# Redesigning a nanobody, one question at a time

The target is a DUF5069 domain-containing protein from Verrucomicrobiota.

Target sequence: MPSVPGLRSAREKVGRLVYFGRMLDKVRLHARGLLPPDFVTNLGYGVPRSLDGRCCTFLGVRYEALVARVLQGGSDEEILAWAHANGTPRSDADCELFNAFMSKRGWRDDGSETLRRRIVEFGLTGKPIDTYFDLFDYDEGRAS

Starting nanobody, numbered sequentially along the chain: EVQLVESGGGLVQAGGSLRLSCVASGIDISGNLNAWYRQPPGNERDWVATISKEGTYYADSVKGRFTVSRDNAKNTLYLQMNSLEPEDTATYYCWDFYHNIWGQGTLVTVSS

The two are predicted to dock like this:
Amino acid sequence: MPSVPGLRSAREKVGRLVYFGRMLDKVRLHARGLLPPDFVTNLGYGVPRSLDGRCCTFLGVRYEALVARVLQGGSDEEILAWAHANGTPRSDADCELFNAFMSKRGWRDDGSETLRRRIVEFGLTGKPIDTYFDLFDYDEGRAS
Amino acid sequence: EVQLVESGGGLVQAGGSLRLSCVASGIDISGNLNAWYRQPPGNERDWVATISKEGTYYADSVKGRFTVSRDNAKNTLYLQMNSLEPEDTATYYCWDFYHNIWGQGTLVTVSS
């Protein structure tokens, strides 16, 4: 799959958090009609076990409230500050645990079977993909 | 065929009120995330209000003056606009987040 302009790697941080910036990018692109259809089904609406859903649960905000805040505009840092103010305060240690979980999702956990199926579906069999973050990098052309 | 159709726009004096409607067909909007945007002349679309299962949300510029609501039996989204100001002049669009469907817009002009 070719790269999606404006969609950052799940590994990139906003503040101390991986994934958060990518989640914001998906909402912004979708609101502009620029998010490819395959990614629209991966938005966190109604799917608490998705990576979007897990990020929102960690922050203590509902996905739809986050979407509403993103639609208002503003920087990543402003939106993260809003999430901290309206959700669960998180320590540096909490963020380290969250980052470790998210970065390793799909590796020897209950997401692994689905990840293996997705690797085949995406035509990426044989690539060194152990996690969903790896899958995104190969699928979106950041890795080869 | 799936579409959203806005209506209820027009010319109104400052301080006045309007109620916009957005009728959905081909999709069921109940329980979904829906939003109103507006595009002032010569500017980008700005977010106005959102309604979802979790609640309602408003841009600071309209808070206390505008109310978004939904009639699920009529599959219709509404925007009640009170205490209108000339700065509210724009084409107003409704949007369904999940299906990524936009309406064609309805023009609201607020004269001073």

Every structure and every binding outcome discussed here is a computer prediction; none has been measured in a laboratory.

## 1. Leu33Val/Ser52Gly/Tyr57His

In the starting design, our first reference, Leu33 in CDR1 packs against the target's Glu64 and Val67. In CDR2, Ser52 only grazes Glu64, while Tyr57 rests on Ala68. What is the expected binding outcome of replacing all three?

Result: Probably diminished binding. The reference stays. The model finds no reliable placement for this mutant, so there are no new contacts to read. Valine and glycine are smaller than the residues they replace, which may cost contact, but the three replacements cannot be separated.

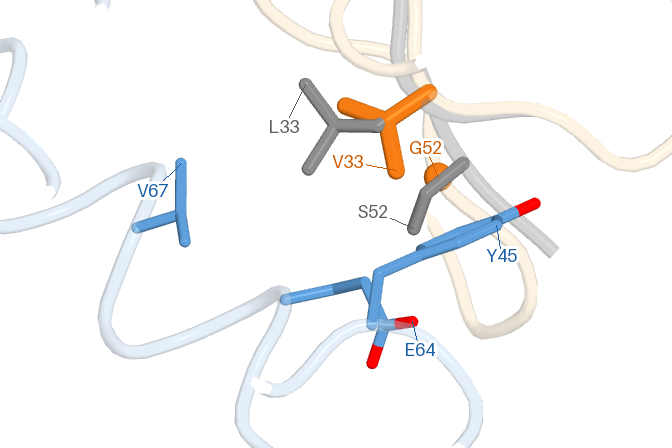
Leu33Val and Ser52Gly, old side chains gray and new ones orange, near the target's Tyr45, Glu64 and Val67 in blue, with the mutant laid onto the earlier design's pose. These views use one predicted model apiece and draw its polar contacts as dashes; only those that persist from model to model count as bonds in the text.

## 2. Leu33Phe

Now take position 33 alone. Leu33 still sits against Glu64 and Val67 on a target helix, and the replacement is a larger, aromatic side chain. Should we prioritize Leu33Phe when choosing which binders to make?

Result: No, deprioritize it; predicted binding falls. The reference is kept, and the mutant's pose is too uncertain to give contacts. Phenylalanine is nonpolar, as leucine is, so its bulk is the likelier problem.

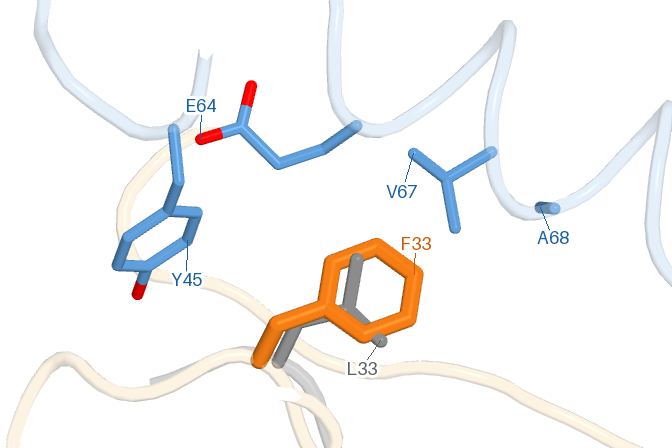
Leu33Phe, with the target's Tyr45, Glu64, Val67 and Ala68.

## 3. Tyr57Asn/Phe97Ile

Tyr57 in CDR2 covers the target's Ala68. Phe97 in CDR3 packs among His30, Leu43, Tyr63 and Val67, and its backbone hydrogen-bonds to His30. What is the expected affinity change when asparagine and isoleucine take their places?

Result: A predicted decrease. Neither replacement is carried forward, and the model offers no dependable interface. Both lose an aromatic ring, a plausible reason for the drop, though the pair does not tell us which loss matters more.

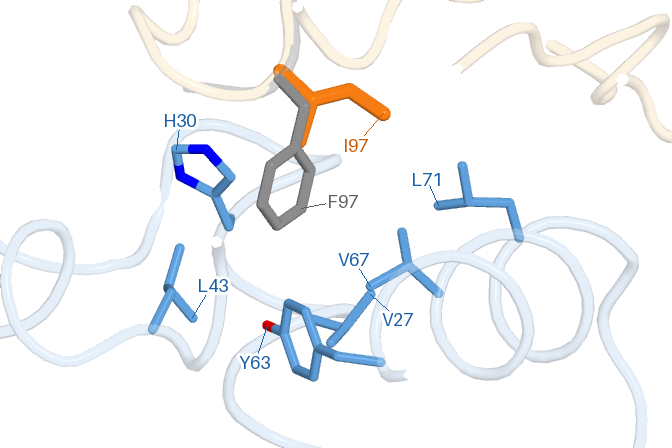
Phe97Ile, laid onto the earlier design's pose, with the target's Val27, His30, Leu43, Tyr63, Val67 and Leu71.

## 4. Thr50Gly/Phe97Leu

Thr50 in CDR2 also touches Ala68, and Phe97 holds the same CDR3 place as before. Here glycine removes a side chain at 50, and leucine brings a nonpolar but ringless one to 97. Is this mutant a stronger binder than the reference?

Result: No, it is predicted to be weaker. The reference stands, and again no trustworthy contacts emerge. Leucine may fill the space among His30, Leu43, Tyr63 and Val67 less well than phenylalanine does, but Thr50Gly could share the blame.

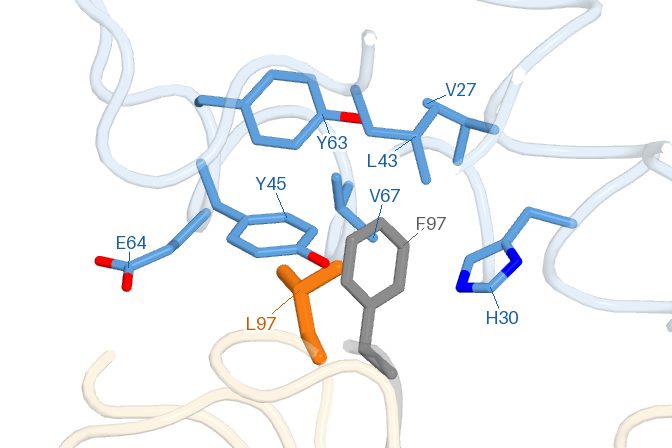
Phe97Leu, with the target's Val27, His30, Leu43, Tyr45, Tyr63, Glu64 and Val67.

## 5. Tyr57Leu/Asn100Leu

Tyr57 lies on Ala68, and Asn100, in CDR3, packs against His30. Both become leucine. If there is time, could someone check whether this gives the target a stronger partner than the reference?

Result: No, a weaker one, by prediction. Both replacements are dropped, and the mutant's binding pose remains unresolved. Leucine is nonpolar but lacks tyrosine's broad ring, which may matter at 57; the effect at 100 cannot be singled out.

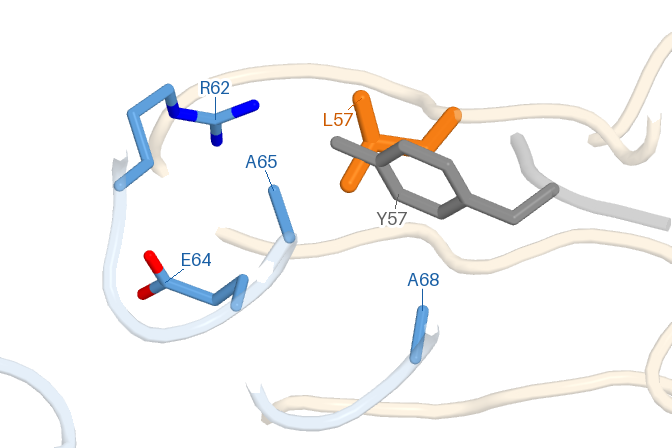
Tyr57Leu, with the target's Arg62, Glu64, Ala65 and Ala68.

## 6. Gly31Ser

Gly31, in CDR1, has no lasting contact with the target. Serine adds a small polar side chain. What is the expected binding outcome?

Result: Probably unchanged binding. The reference keeps its glycine. In the mutant, the backbone of Ser31 hydrogen-bonds to the target's Tyr45, and the side chain of the binder's Tyr98 hydrogen-bonds to the backbone of that same Tyr45. Extra hydrogen bonds in a model need not bring a predicted gain.

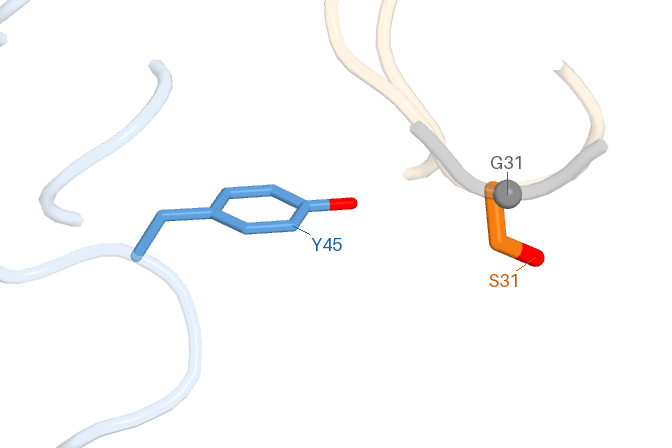
Gly31Ser, with the target's Tyr45.

## 7. Ser52Lys

Ser52 in CDR2 makes only marginal contact with Glu64. Lysine is much longer and positively charged, so an attraction to that glutamate is easy to imagine. Should we prioritize Ser52Lys?

Result: No, deprioritize it; predicted binding falls. Serine remains in the reference. The model gives no settled pose, so the imagined attraction cannot be confirmed. The bulk and charge of lysine may suit this small position poorly.

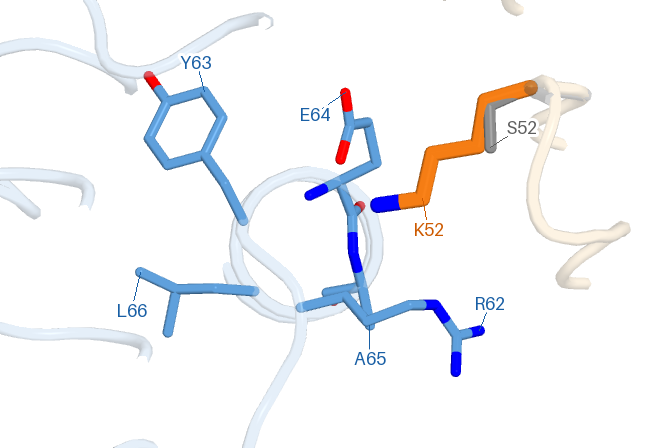
Ser52Lys, laid onto the earlier design's pose, with the target's Arg62, Tyr63, Glu64, Ala65 and Leu66.

## 8. Tyr57Glu

Back to Tyr57 and its contact with Ala68, this time with nothing else altered. Glutamate swaps the aromatic ring for a negative charge. What is the expected affinity change?

Result: A predicted decrease. Tyr57 is retained, and the mutant's interface cannot be read with confidence. A charged side chain is probably a poor substitute for a ring facing nonpolar Ala68.

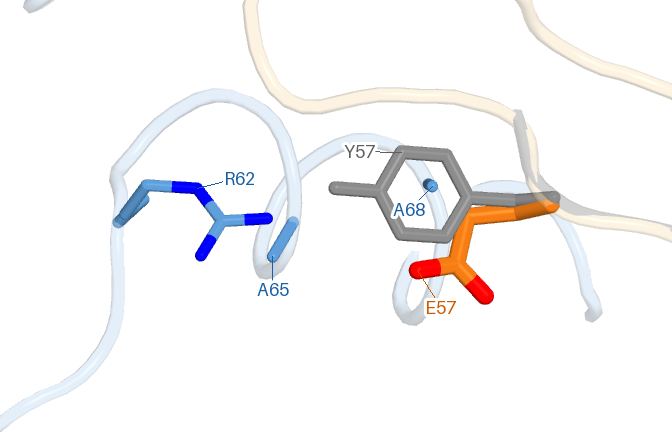
Tyr57Glu, laid onto the earlier design's pose, with the target's Arg62, Ala65 and Ala68.

## 9. Leu33Phe/Glu54Arg/Tyr57Asp

Leu33 meets Glu64 and Val67, and Tyr57 meets Ala68. Between them in sequence, Glu54 in CDR2 packs on the target's Arg62 and forms a salt bridge with it. Is the triple mutant a stronger binder than the reference?

Result: No, it is predicted to be weaker. Nothing is carried forward, and no reliable contacts can be assigned. Arg54 would set positive charge against positive charge at Arg62, a likely handicap, but one that comes bundled with two other replacements.

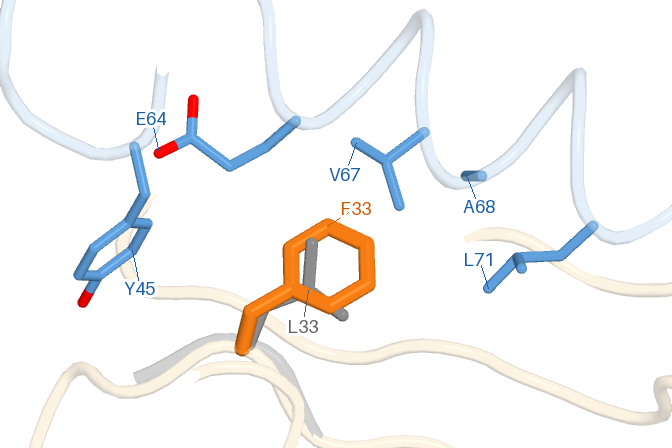
Leu33Phe, laid onto the earlier design's pose, with the target's Tyr45, Glu64, Val67, Ala68 and Leu71.

## 10. Asn34Met

Asn34, in CDR1, has no steady contact with the target. Methionine is nonpolar where asparagine is polar. If there is time, could someone check whether this gives the target a stronger partner than the reference?

Result: Yes, a much stronger partner, by prediction. Asn34Met is carried forward into a new reference. Yet Met34 has no steady target contact either, so direct contacts do not explain the gain. Perhaps the nonpolar side chain helps the nanobody hold its own shape.

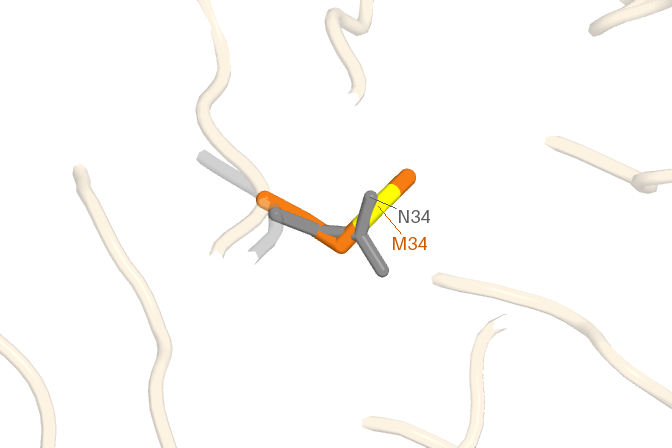
Asn34Met, with no target residue close enough to be drawn.

## 11. Leu33Met/Tyr57Phe

With Met34 in place, Leu33 still packs on Glu64 and Val67, and Tyr57 on Ala68. Methionine is longer than leucine and unbranched; phenylalanine keeps tyrosine's ring but drops its hydroxyl. What is the expected binding outcome?

Result: Probably improved binding. Both replacements join the reference. Met33 keeps the old contacts and adds Ala68, while Phe57 stays on Ala68. Methionine's extra reach may help, though the two changes are not tested apart.

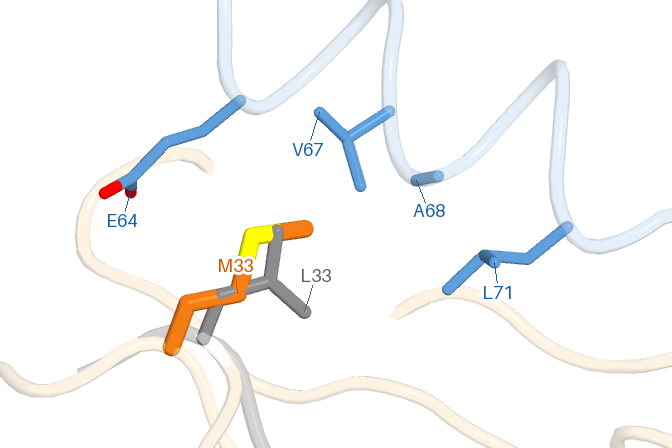
Leu33Met, with the target's Glu64, Val67, Ala68 and Leu71.

## 12. Ser52Gly/Phe97Leu/Asn100Asp

In the current reference Ser52 packs on Glu64. Phe97 retains its group of His30, Leu43, Tyr63 and Val67 plus the backbone hydrogen bond to His30, and Asn100 packs on His30. Should we prioritize replacing all three?

Result: No, deprioritize it; predicted binding falls sharply. The reference is untouched, and the mutant has no dependable pose. Losing the ring at 97 may contribute, but the trio leaves the individual shares unknown.

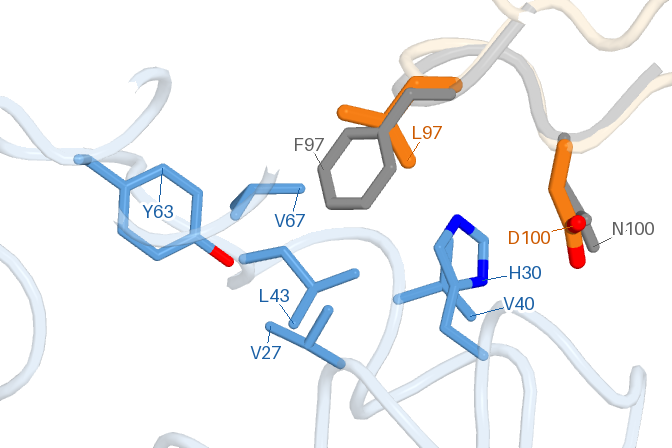
Phe97Leu and Asn100Asp, laid onto the earlier design's pose, with the target's Val27, His30, Val40, Leu43, Tyr63 and Val67.

## 13. Gly31Ser/Ser52Ala

Gly31 has no steady target contact, and Ser52 packs on Glu64. Serine returns at 31, while alanine removes the hydroxyl at 52. What is the expected affinity change?

Result: A predicted decrease. The reference keeps Gly31 and Ser52. The backbone of Ser31 hydrogen-bonds to Tyr45, and Ala52 still packs on Glu64. Elsewhere, Met33 leaves Ala68, Glu54 no longer packs on Glu64, and Tyr98 loses its hydrogen bond with Glu64. Those losses may outweigh the gain, but neither replacement can be blamed alone.

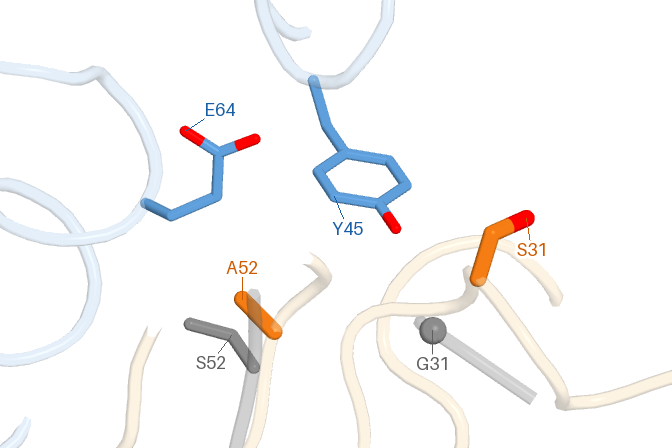
Gly31Ser and Ser52Ala, with the target's Tyr45 and Glu64.

## 14. Ser52Ala/Phe57Tyr/Tyr98Leu

Ser52 packs on Glu64 and Phe57 on Ala68. Tyr98, in CDR3, packs on Tyr45 and Glu64 and hydrogen-bonds with Glu64. Alanine, tyrosine and leucine replace them. Is this mutant a stronger binder than the reference?

Result: Yes, it is predicted to be stronger. All three replacements are carried forward. Ala52 reaches Tyr45 as well as Glu64; Tyr57 touches Glu64, Ala65 and Ala68; Leu98 packs on Leu43 and Tyr45. The backbone of Gly31 now hydrogen-bonds to Tyr45, and Met33 gains Tyr45 and Tyr63 but leaves Ala68. Glu54 loses its packing on Arg62 and Glu64. Nonpolar Leu98 probably suits Leu43, though the gain belongs to the set.

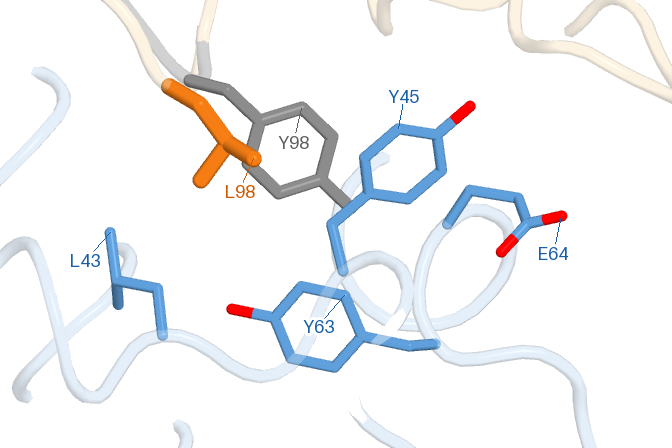
Tyr98Leu, with the target's Leu43, Tyr45, Tyr63 and Glu64.

## 15. Ala52Ser/Phe97Trp/Leu98His

Ala52 packs on Tyr45 and Glu64, Leu98 on Leu43 and Tyr45. Phe97 keeps its four partners and its backbone hydrogen bond to His30. If there is time, could someone check whether serine, tryptophan and histidine make a stronger partner?

Result: No, a weaker one, by prediction. The reference stays. Ser52 holds both contacts, and Trp97 keeps everything Phe97 had while adding Val27. His98, however, loses Leu43, and Met33 loses Tyr63. Polar histidine may suit Leu43 less well than leucine, but the cause remains shared.

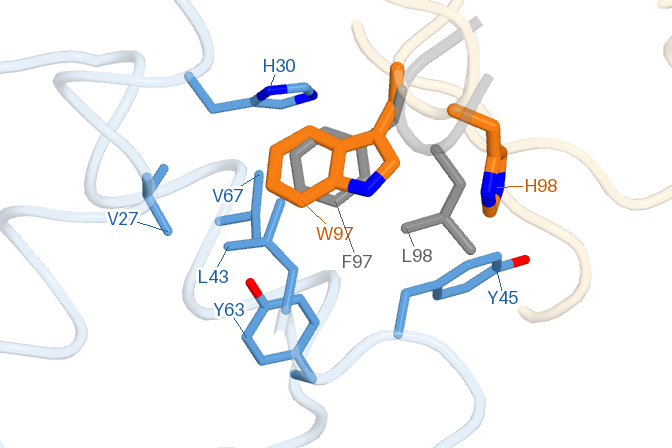
Phe97Trp and Leu98His, with the target's Val27, His30, Leu43, Tyr45, Tyr63 and Val67.

## 16. Phe97Ile

Here Phe97 is replaced alone, giving up its ring amid His30, Leu43, Tyr63 and Val67. Its backbone hydrogen bond to His30 is also at stake. What is the expected binding outcome?

Result: Probably strongly diminished binding. Phe97 stays in the reference. The mutant yields no confident contacts, but the replacement is now isolated: isoleucine is nonpolar, so the missing aromatic ring is the likely reason.

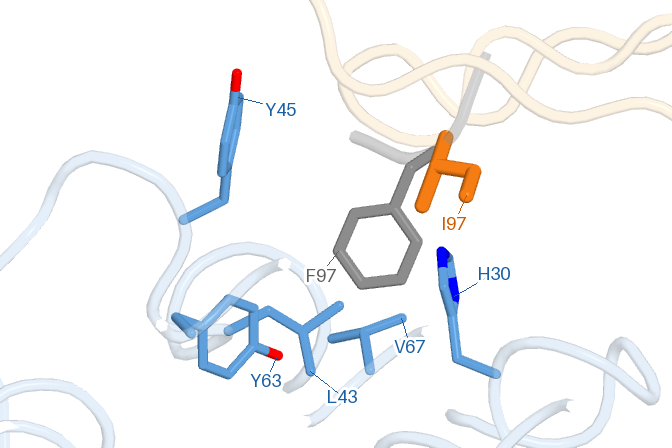
Phe97Ile, laid onto the earlier design's pose, with the target's His30, Leu43, Tyr45, Tyr63 and Val67.

## 17. Met33Leu/Lys53Leu/Tyr58Leu

Met33 now packs on Tyr45, Tyr63, Glu64 and Val67. In CDR2, the backbone of Lys53 hydrogen-bonds to Tyr45, and Tyr58 just brushes Gln72. Should we prioritize turning all three into leucine?

Result: No, deprioritize it; predicted binding falls sharply. None is carried forward. Leu33 keeps only Glu64 and Val67, and Leu53 and Leu58 have no steady contact. Trp47 loses Ala68, Ala52 loses Tyr45 and Tyr57 loses Glu64, while Thr50 gains Ala68 and Trp95 gains Leu71. Leucine's shorter reach at 33 may contribute, but the three are not separated.

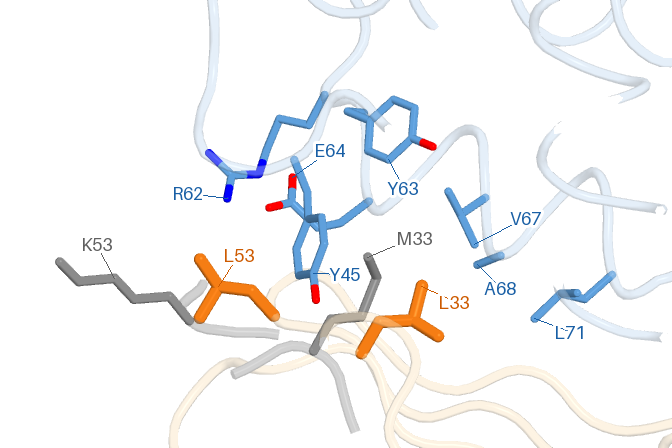
Met33Leu and Lys53Leu, with the target's Tyr45, Arg62, Tyr63, Glu64, Val67, Ala68 and Leu71.

## The final design

The best design is the mutant from question 14. It differs from the start by Leu33Met, Asn34Met, Ser52Ala and Tyr98Leu, with Tyr57 restored, and is predicted to bind far better than the start.

Final sequence: EVQLVESGGGLVQAGGSLRLSCVASGIDISGNMMAWYRQPPGNERDWVATIAKEGTYYADSVKGRFTVSRDNAKNTLYLQMNSLEPEDTATYYCWDFLHNIWGQGTLVTVSS

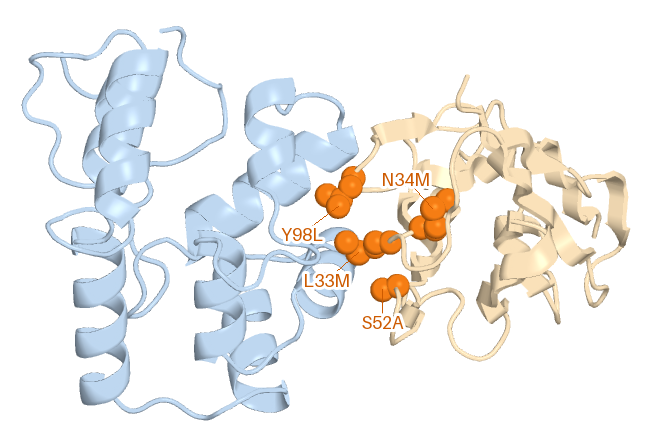
The whole final complex, target pale blue and binder pale orange, with side chains that differ from the start shown as orange spheres.

## What this target wants from a binder

The predictions favor phenylalanine at 97, set among His30, Leu43, Tyr63 and Val67. Isoleucine alone is costly there, and leucine and tryptophan appear only in weaker combinations. At 33 they favor methionine, long and nonpolar; phenylalanine fails alone, valine and leucine in company.

Position 57 favors a large ring, tyrosine or phenylalanine, over Ala68. Glutamate fails alone, and histidine, asparagine, leucine and aspartate fail in combinations. Position 52 favors a small residue: alanine or serine serves, lysine does not, and glycine is doubtful. Leucine at 98 looks suitable beside Leu43 and Tyr45, though it is never tested alone.

Keep Glu54 for its salt bridge with Arg62, and Asn100 against His30, remembering that their replacements are tested only in groups. Finally, look beyond the contacts: Met34 brings a large predicted gain without steadily touching the target.